The starting design is a nanobody set against a dehydrogenase from Burkholderiales, or possibly one domain of that enzyme. All structures here are computed, and every gain or loss in binding is a prediction that has not been measured.

The target sequence is: MTTAIPRTPQAFNAASASAEEAAVCEPIEQYFRGHANDDVAFMRQAFLPTAHIESMREGVFTSWPRETYGERFKGTPAADEATRRRTIDWIDVHGNAACAKITLVHGATTFTDYFVLLKTAEGWKIANKAFHGQPT

The starting nanobody is: QVQLQESGGGLVQPGGSLRLSCIASGRTSSVFLMGWFRQVPGKERTFVSGISLNTGRTYYVNSVKGRFTISRDRAKNTVYLQMNSLKPEDTAVYYCAADSSEWDYFYWGQGTQVTVSS

Backbone model:
């Protein structure tokens, strides 16, 4: 019997998520709360202390340690928070490692985040974020 | 949008000093980091120094630590780079940059040439 291998992970559906997929969502939901509340405490819960937030923007590589990235969060939610949308597009989990794709519609910019995650003694944590932005 | 205006570049002898300034204007409330990149012909822009506008924490590439000092004047939306003990290797166009939480791009100044030679 031949089983087709999907070229991309299946779209995430919270109602049918496995227990392990649901566990991987926990740090991602903390990340969403960090943005929603503009609150660094949620970001610190979501990311490993060694995590970096990385991008290639206009040909320039940046790699912000979690602490540097966290300095953008001032406790003042965006004026347009009510219109912002955040979605887990898919999760792929194997053993103690996972990756995920996230879409953030934040006003005029839509970000795609790619996470790699690790299961630690304290639960799943985001080990790295790579992202790309585009006009909404 | 954010506009950045640099000043302070020039020609200096090795061991000399220059102070770069960058004034930010426009929609600056979302900018959380400002700083400096530099570029030599034929190479990518590379990070030099940055400062958090929210906390004042400073960042330096290893090659400039102890020689360059970044600072800010919050009232003027201005960032300064004091460059001491300049070396020929510091010769580059220096660009002021601003990083905002709202965009996938940096705001850039037009650049100011720093030349360190005898």
């Amino acid at each position: 019997m031949t089983t087709a291998i999907p070229r991309t992970p299946q779209a995430f559906n919270a109602a049918s998520a496995s227990a392990e997929e649901a566990a991987v969502c926990e740090p991602i939901e903390q990340y969403f709360r960090g943005h929603a509340n503009d609150d660094v405490a949620f970001m610190r819960q979501a990311f490993l202390p060694t995590a970096h937030i990385e991008s290639m923007r206009e040909g320039v590589f940046t790699s912000w340690p979690r602490e540097t990235y966290g300095e953008r969060f001032k406790g003042t939610p965006a004026a347009d928070e009510a219109t912002r949308r955040r979605t887990i597009d898919w999760i792929d989990v194997h053993g103690n490692a996972a990756c995920a794709k996230i879409t953030l519609v934040h006003g005029a910019t839509t970000f795609t985040d790619y996470f790699v995650l690790l299961k630690t003694a304290e639960g799943w944590k985001i080990a790295n974020k790579a992202f790309h932005g585009q006009p909404t | 949008q954010v506009q950045l205006q640099e000043s302070g570049g020039g020609l200096v002898q090795p061991g000399g000093s220059l102070r770069l300034s960058c004034i930010a204007s426009g929609r600056t409330s979302s900018v959380f980091l400002m700083g400096w990149f530099r570029q030599v012909p034929g190479k990518e822009r590379t990070f030099v120094s940055g400062i958090s506008l929210n906390t004042g924490r400073t960042y330096y590439v290893n090659s400039v630590k102890g020689r360059f000092t970044i600072s800010r004047d919050r009232a003027k939306n201005t960032v300064y780079l004091q460059m001491n003990s300049l070396k020929p290797e510091d010769t580059a166009v220096y660009y002021c940059a601003a990083d905002s939480s709202e965009w996938d791009y940096f705001y850039w100044g037009q650049g100011t040439q720093v030349t360190v030679s005898s």

Residues are numbered sequentially along each chain, without an antibody numbering scheme. The binder's CDR1 and CDR2 loops face a target helix carrying T68, E71 and R72. Binder F32 rests against E71 and R72, while binder S52, N54, T55 and R57 make polar contacts around E71. CDR3 and the framework residues F37 and W108 cover neighbouring target strands, including V60, T62 and F111. Each variant is built on the current lead, the best design so far, and judged against it.

## Variant 1: D104Y and F106E

In the binder's CDR3, D104 lies against target F111 and G133, and F106 against target R57, V60 and T62. Do D104Y and F106E help or hurt?

They hurt predicted binding badly, and the variant cannot be placed reliably on the target. Burying a charge where a ring used to sit may be costly, though either replacement could be responsible.

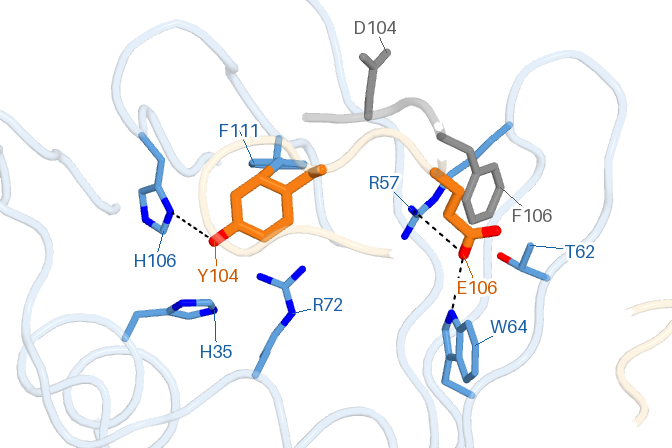
D104Y and F106E near target R57, T62, W64 and F111, with old side chains gray, new ones orange and target residues blue. Dashes in these pictures mark polar contacts in a single prediction; the text goes by what most predictions agree on, which may be fewer bonds.

## Variant 2: W103Y and F106D

Binder W103, also in CDR3, touches target A108. Suppose W103Y were present, with F106D replacing the ring beside target V60 and T62. Would this be a poorer binder?

Yes, a far poorer one by prediction, with no dependable binding position. Tyrosine keeps an aromatic ring at 103, so the short, charged aspartate is the likelier culprit.

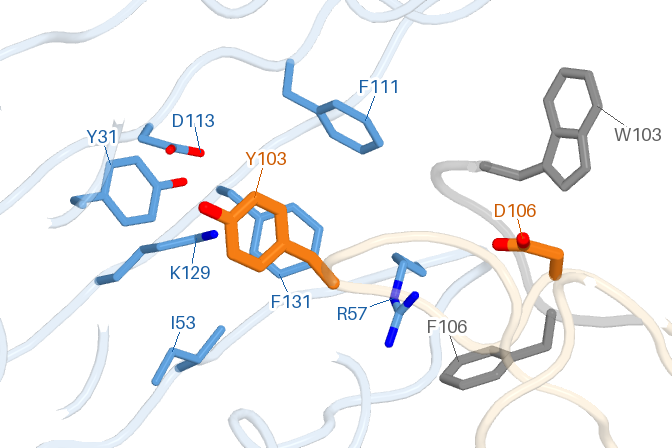
W103Y and F106D, laid onto the earlier design's pose, near target R57, F111 and F131.

## Variant 3: F32I, T55W and F106R

Binder F32 in CDR1 contacts target E71 and R72, T55 in CDR2 hydrogen-bonds to E71, and F106 covers the strands. How would binding shift with F32I, T55W and F106R?

It would likely weaken sharply, and the modelled placement is uncertain. Two rings and a hydroxyl disappear together, and arginine might be repelled by target R57, so the causes cannot be separated.

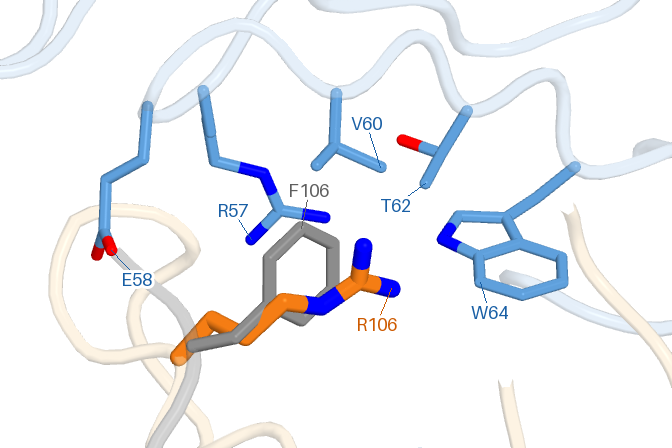
F106R, laid onto the earlier design's pose, near target R57, V60, T62 and W64.

## Variant 4: F106N

Here F106N alone changes the binder's contact with target R57, V60 and T62. What do you predict for target engagement?

Probably much weaker engagement, again without a trustworthy pose. Asparagine is neutral, so charge cannot be the whole explanation at 106. The site seems to depend on phenylalanine's broad nonpolar face, which the earlier variants also remove.

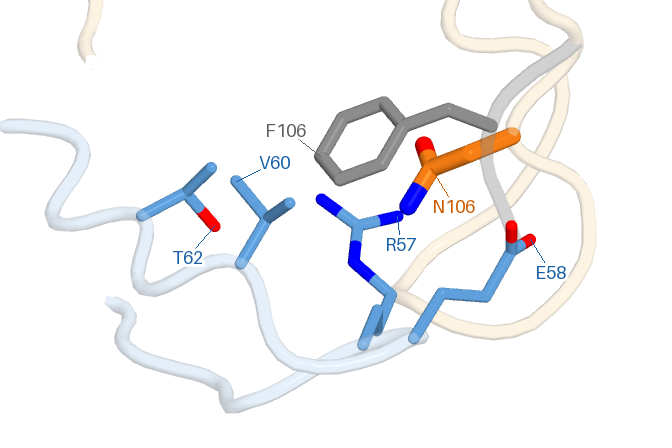
F106N, laid onto the earlier design's pose, beside target R57, E58, V60 and T62.

## Variant 5: D104E and F106W

D104E lengthens the binder's acid beside target F111 and G133, and F106W enlarges its ring over V60 and T62. Before these go on an order sheet, do they hurt binding?

Yes, predicted binding suffers, though less severely than in the earlier variants. The pose remains unreliable. Tryptophan may partly stand in for phenylalanine, but either larger side chain could fit poorly.

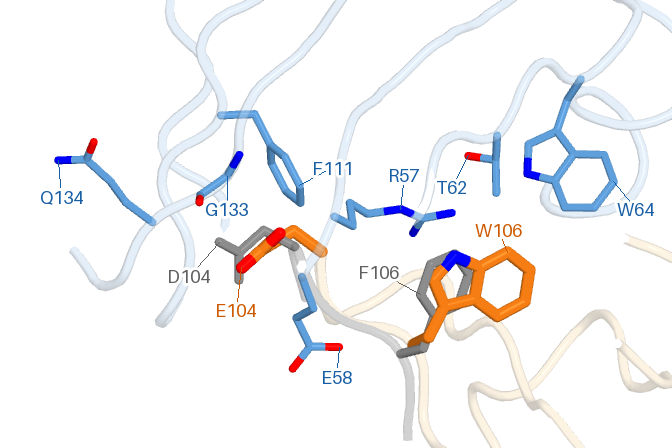
D104E and F106W near target R57, T62, W64 and F111.

## Variant 6: S52N and E102L

Binder S52 in CDR2 hydrogen-bonds to target E71, and E102 in CDR3 bonds through its backbone to target T109. Is the variant with S52N and E102L an improvement or a regression?

A large predicted regression, with no credible placement. Leucine could still make a backbone bond, which casts suspicion on asparagine being too bulky for the serine's spot, although neither is tested alone.

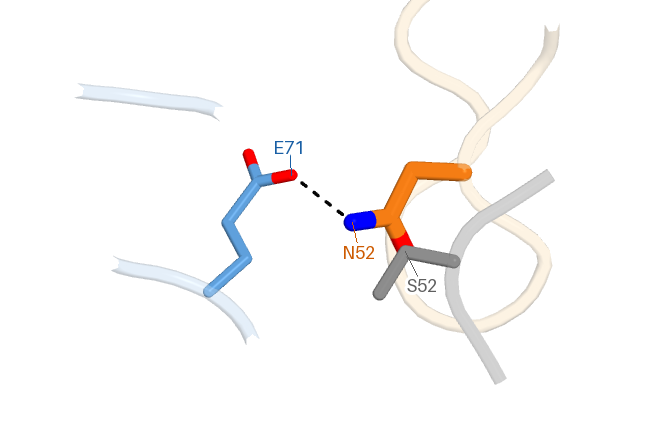
S52N beside target E71.

## Variant 7: F32W and N54R

Binder F32 touches target E71 and R72, while N54 in CDR2 bonds to the backbone of E71 and leans on K74. Do F32W and N54R help or hurt?

They help predicted binding, and both enter the current lead. W32 keeps the old contacts and also reaches target W64 and T68. R54 keeps its predecessor's contacts and adds a salt bridge to E71. The wider ring and the charge pair are both plausible contributors.

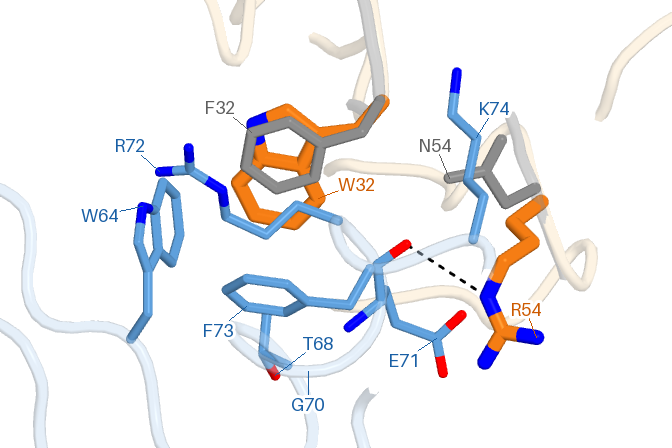
F32W and N54R near target W64, T68, E71, R72 and K74.

## Variant 8: T55K, R57E and Y59F

In the binder's CDR2, T55 hydrogen-bonds to target E71, R57 now only grazes it, and Y59 rests on target T68. Suppose T55K, R57E and Y59F were present. Would the binder be poorer?

Yes, it is predicted to be poorer. Binder K55 bonds to E71 through its backbone but sits near positive target R44, and binder E57 approaches negative E71. F59 keeps the T68 contact, so the two like-charge pairings look the likelier cause.

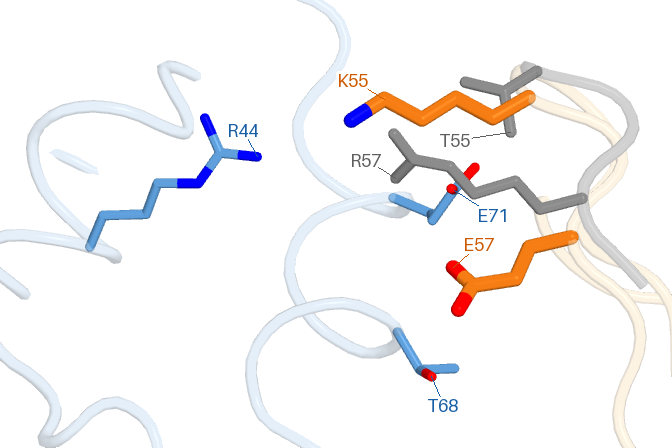
T55K and R57E near target R44, T68 and E71.

## Variant 9: R54N, W103G and Y105R

Binder R54 engages target E71 and K74, while in CDR3, W103 touches target A108 and Y105 touches target E58. How would binding shift with R54N, W103G and Y105R?

It would probably strengthen, and all three are carried forward. The restored N54 keeps the bond to E71's backbone, G103 only brushes target T109 and F111, and R105 forms a salt bridge with E58. That bridge or a more flexible CDR3 may explain the gain. The design can evidently spare R54's salt bridge and W103's ring.

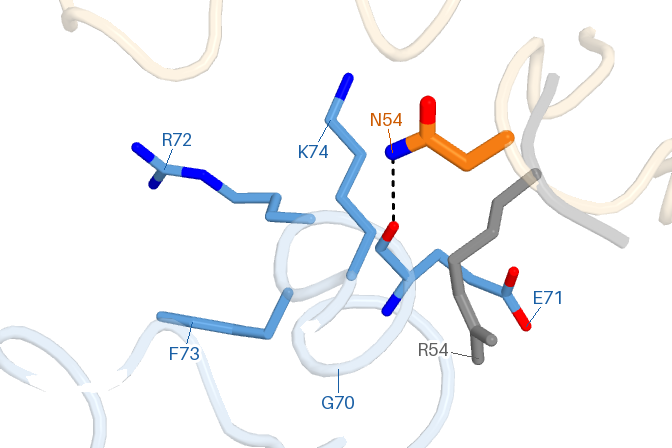
R54N beside target E71, R72 and K74.

## Variant 10: L33I

Binder L33 in CDR1 now makes only glancing contact with target W64. What would L33I do to engagement?

Probably very little, so the current lead keeps leucine. Isoleucine sits more fully against W64, but binder D99 loses its contact with that ring and R105 loses its salt bridge. These shifts may cancel, and either nonpolar side chain seems acceptable.

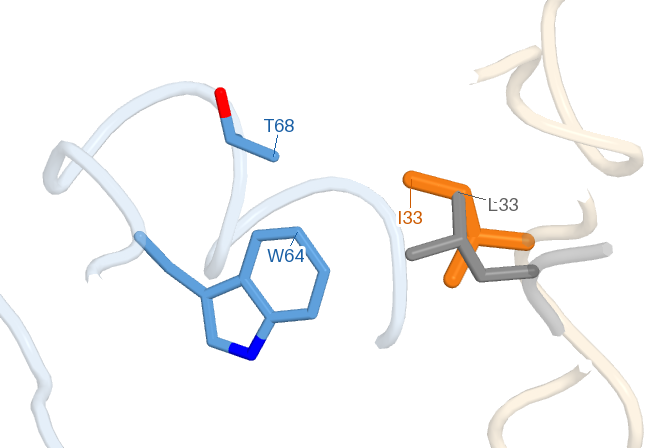
L33I beside target W64 and T68.

## Variant 11: G56D and S101T

Binder G56 in CDR2 has no lasting target contact, and S101 in CDR3 bonds through its backbone to target R72. Would ordering G56D and S101T cost any binding?

No, the pair is predicted to help, and both join the current lead. T101 lies against R72, while D56 stays clear of the target. Binder L33, F37 and R45 gain contacts with target W64, T62 and V60 respectively, although the bonds from E102 to T109 and R105 to E58 go. Threonine's extra methyl may improve the fit, but aspartate could act indirectly.

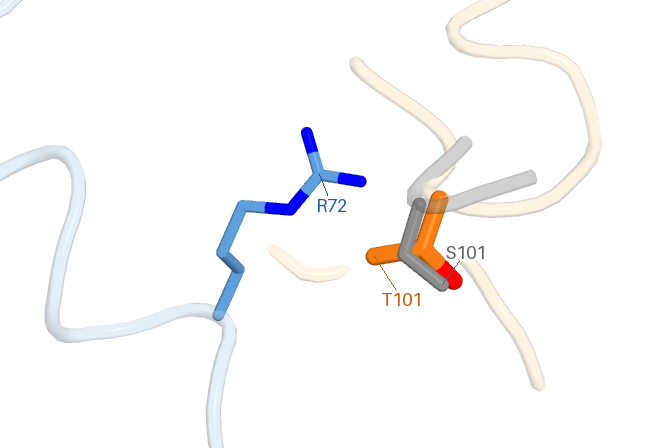
S101T beside target R72.

## Variant 12: L33G and T55V

Binder L33 now rests on target W64, and T55 hydrogen-bonds to target E71. Do L33G and T55V make an improvement or a regression?

A predicted regression. Glycine loses the W64 contact, and valine touches E71 but has no hydroxyl to bond with it. Binder F47 and D99 also lose contacts with W64. New hydrogen bonds from binder Y59 and W108 apparently cannot make up for these losses.

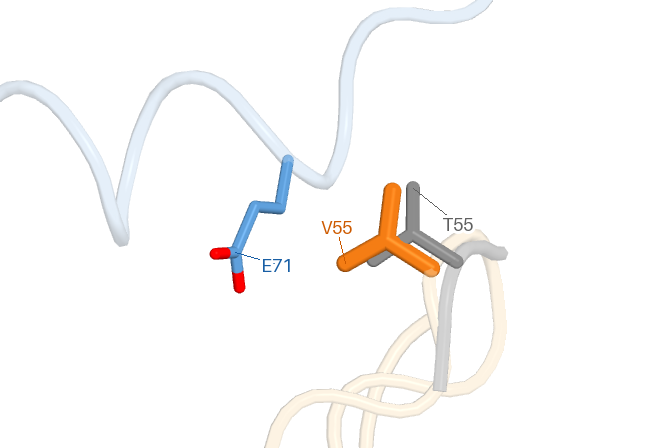
T55V beside target E71.

## Variant 13: N54Y

Binder N54 hydrogen-bonds to the backbone of target E71. Does N54Y help or hurt?

It hurts greatly in the prediction. Tyrosine lies against target R72 and K74, but the backbone bond is gone, as are contacts from binder F37, F47 and D99 to the strands. Asparagine and arginine both make that bond, which suggests it matters and that a rigid ring cannot reach it.

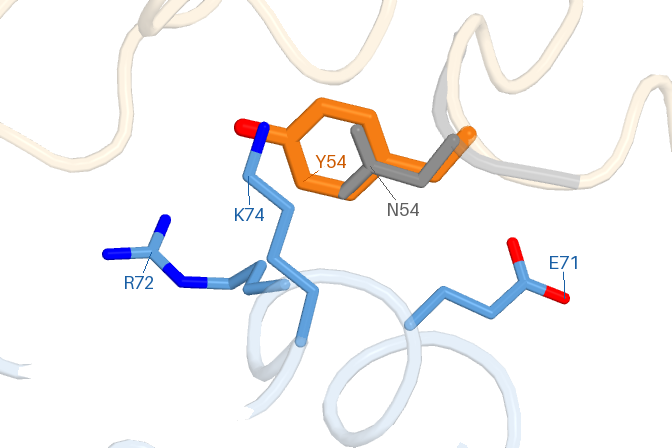
N54Y near target E71, R72 and K74.

## Variant 14: Y59F

Binder Y59 lies against target T68. Suppose Y59F alone removed its hydroxyl. Would the binder be poorer?

No, it is predicted to be better, and this becomes the current lead. F59 touches both T68 and E71. Binder L33 reaches T68, F37 reaches W64, and binder R57 forms a salt bridge with target E67. Shedding the hydroxyl may let the ring settle closer to the helix. This also supports blaming the charged replacements in variant 8.

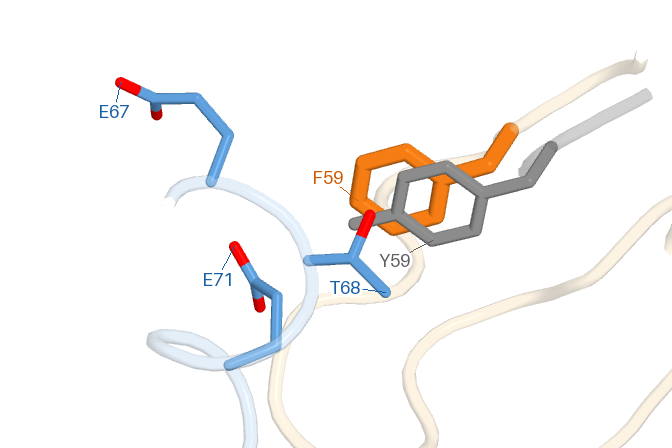
Y59F near target E67, T68 and E71.

## Variant 15: F59A and D104N

Binder F59 covers target T68 and E71. Binder D104 now forms a salt bridge with target R72, bonds through its backbone to target R57, and touches F111 and F131. How would binding shift with F59A and D104N?

It would likely weaken a great deal. Alanine no longer reaches the target, and N104 trades all those contacts for target G133. Losing the ring and losing the charge could each be damaging.

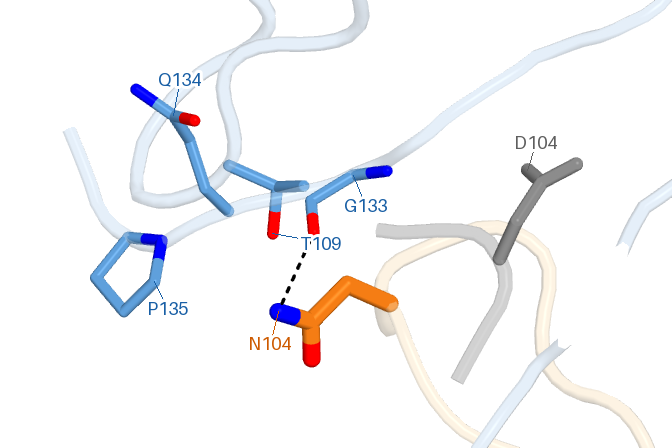
D104N near target T109, G133 and Q134, with the old binder laid onto the new pose.

## Variant 16: W32N and S52N

Binder W32 spans target W64, T68, Y69, E71 and R72, and S52 hydrogen-bonds to E71. What do W32N and S52N mean for engagement?

Probably far weaker engagement, and no reliable pose emerges. Asparagine is presumably too small to replace tryptophan's surface. S52N appears in a second poor variant, though again with another replacement.

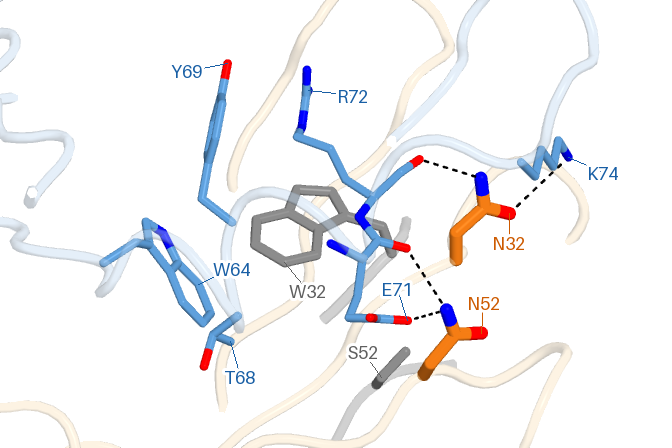
W32N and S52N near target W64, T68, Y69, E71 and R72.

## What the predictions favor

The best design overall is variant 14, which carries F32W, G56D, Y59F, S101T, W103G and Y105R. It has a confidently modelled interface and is predicted to bind far better than the start.

Its sequence is: QVQLQESGGGLVQPGGSLRLSCIASGRTSSVWLMGWFRQVPGKERTFVSGISLNTDRTFYVNSVKGRFTISRDRAKNTVYLQMNSLKPEDTAVYYCAADSTEGDRFYWGQGTQVTVSS

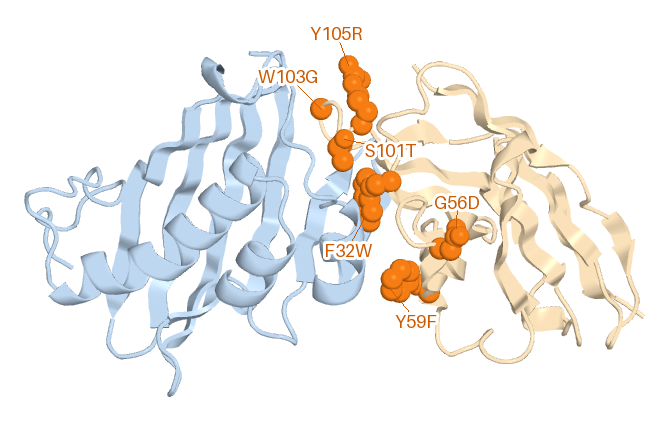
The whole final complex, with the target pale blue, the binder pale orange and side chains that differ from the start as orange spheres.

The predictions favor aromatic cover on both parts of the site. At the target helix, that means a broad ring at binder position 32 and phenylalanine at 59. Over the strands, it means phenylalanine at 106 and a nonpolar side chain at 33, supported by framework F37, F47 and W108 around target V60, T62 and W64.

Target E71 appears to want hydrogen-bonding partners: small hydroxyl side chains at binder 52 and 55, and a residue at 54 that can reach its backbone. Complementary charges border these contacts, with binder R57 meeting target E67, and binder D99 and D104 meeting target R57 and R72. Binder position 103 can do without a large side chain.

The clearest things to avoid are a polar or charged residue at binder 106 and tyrosine at 54. Combined replacements also argue, less directly, against shrinking 32, 33 or 59, enlarging 52, neutralizing 104, or placing like charges near target E71 and R44.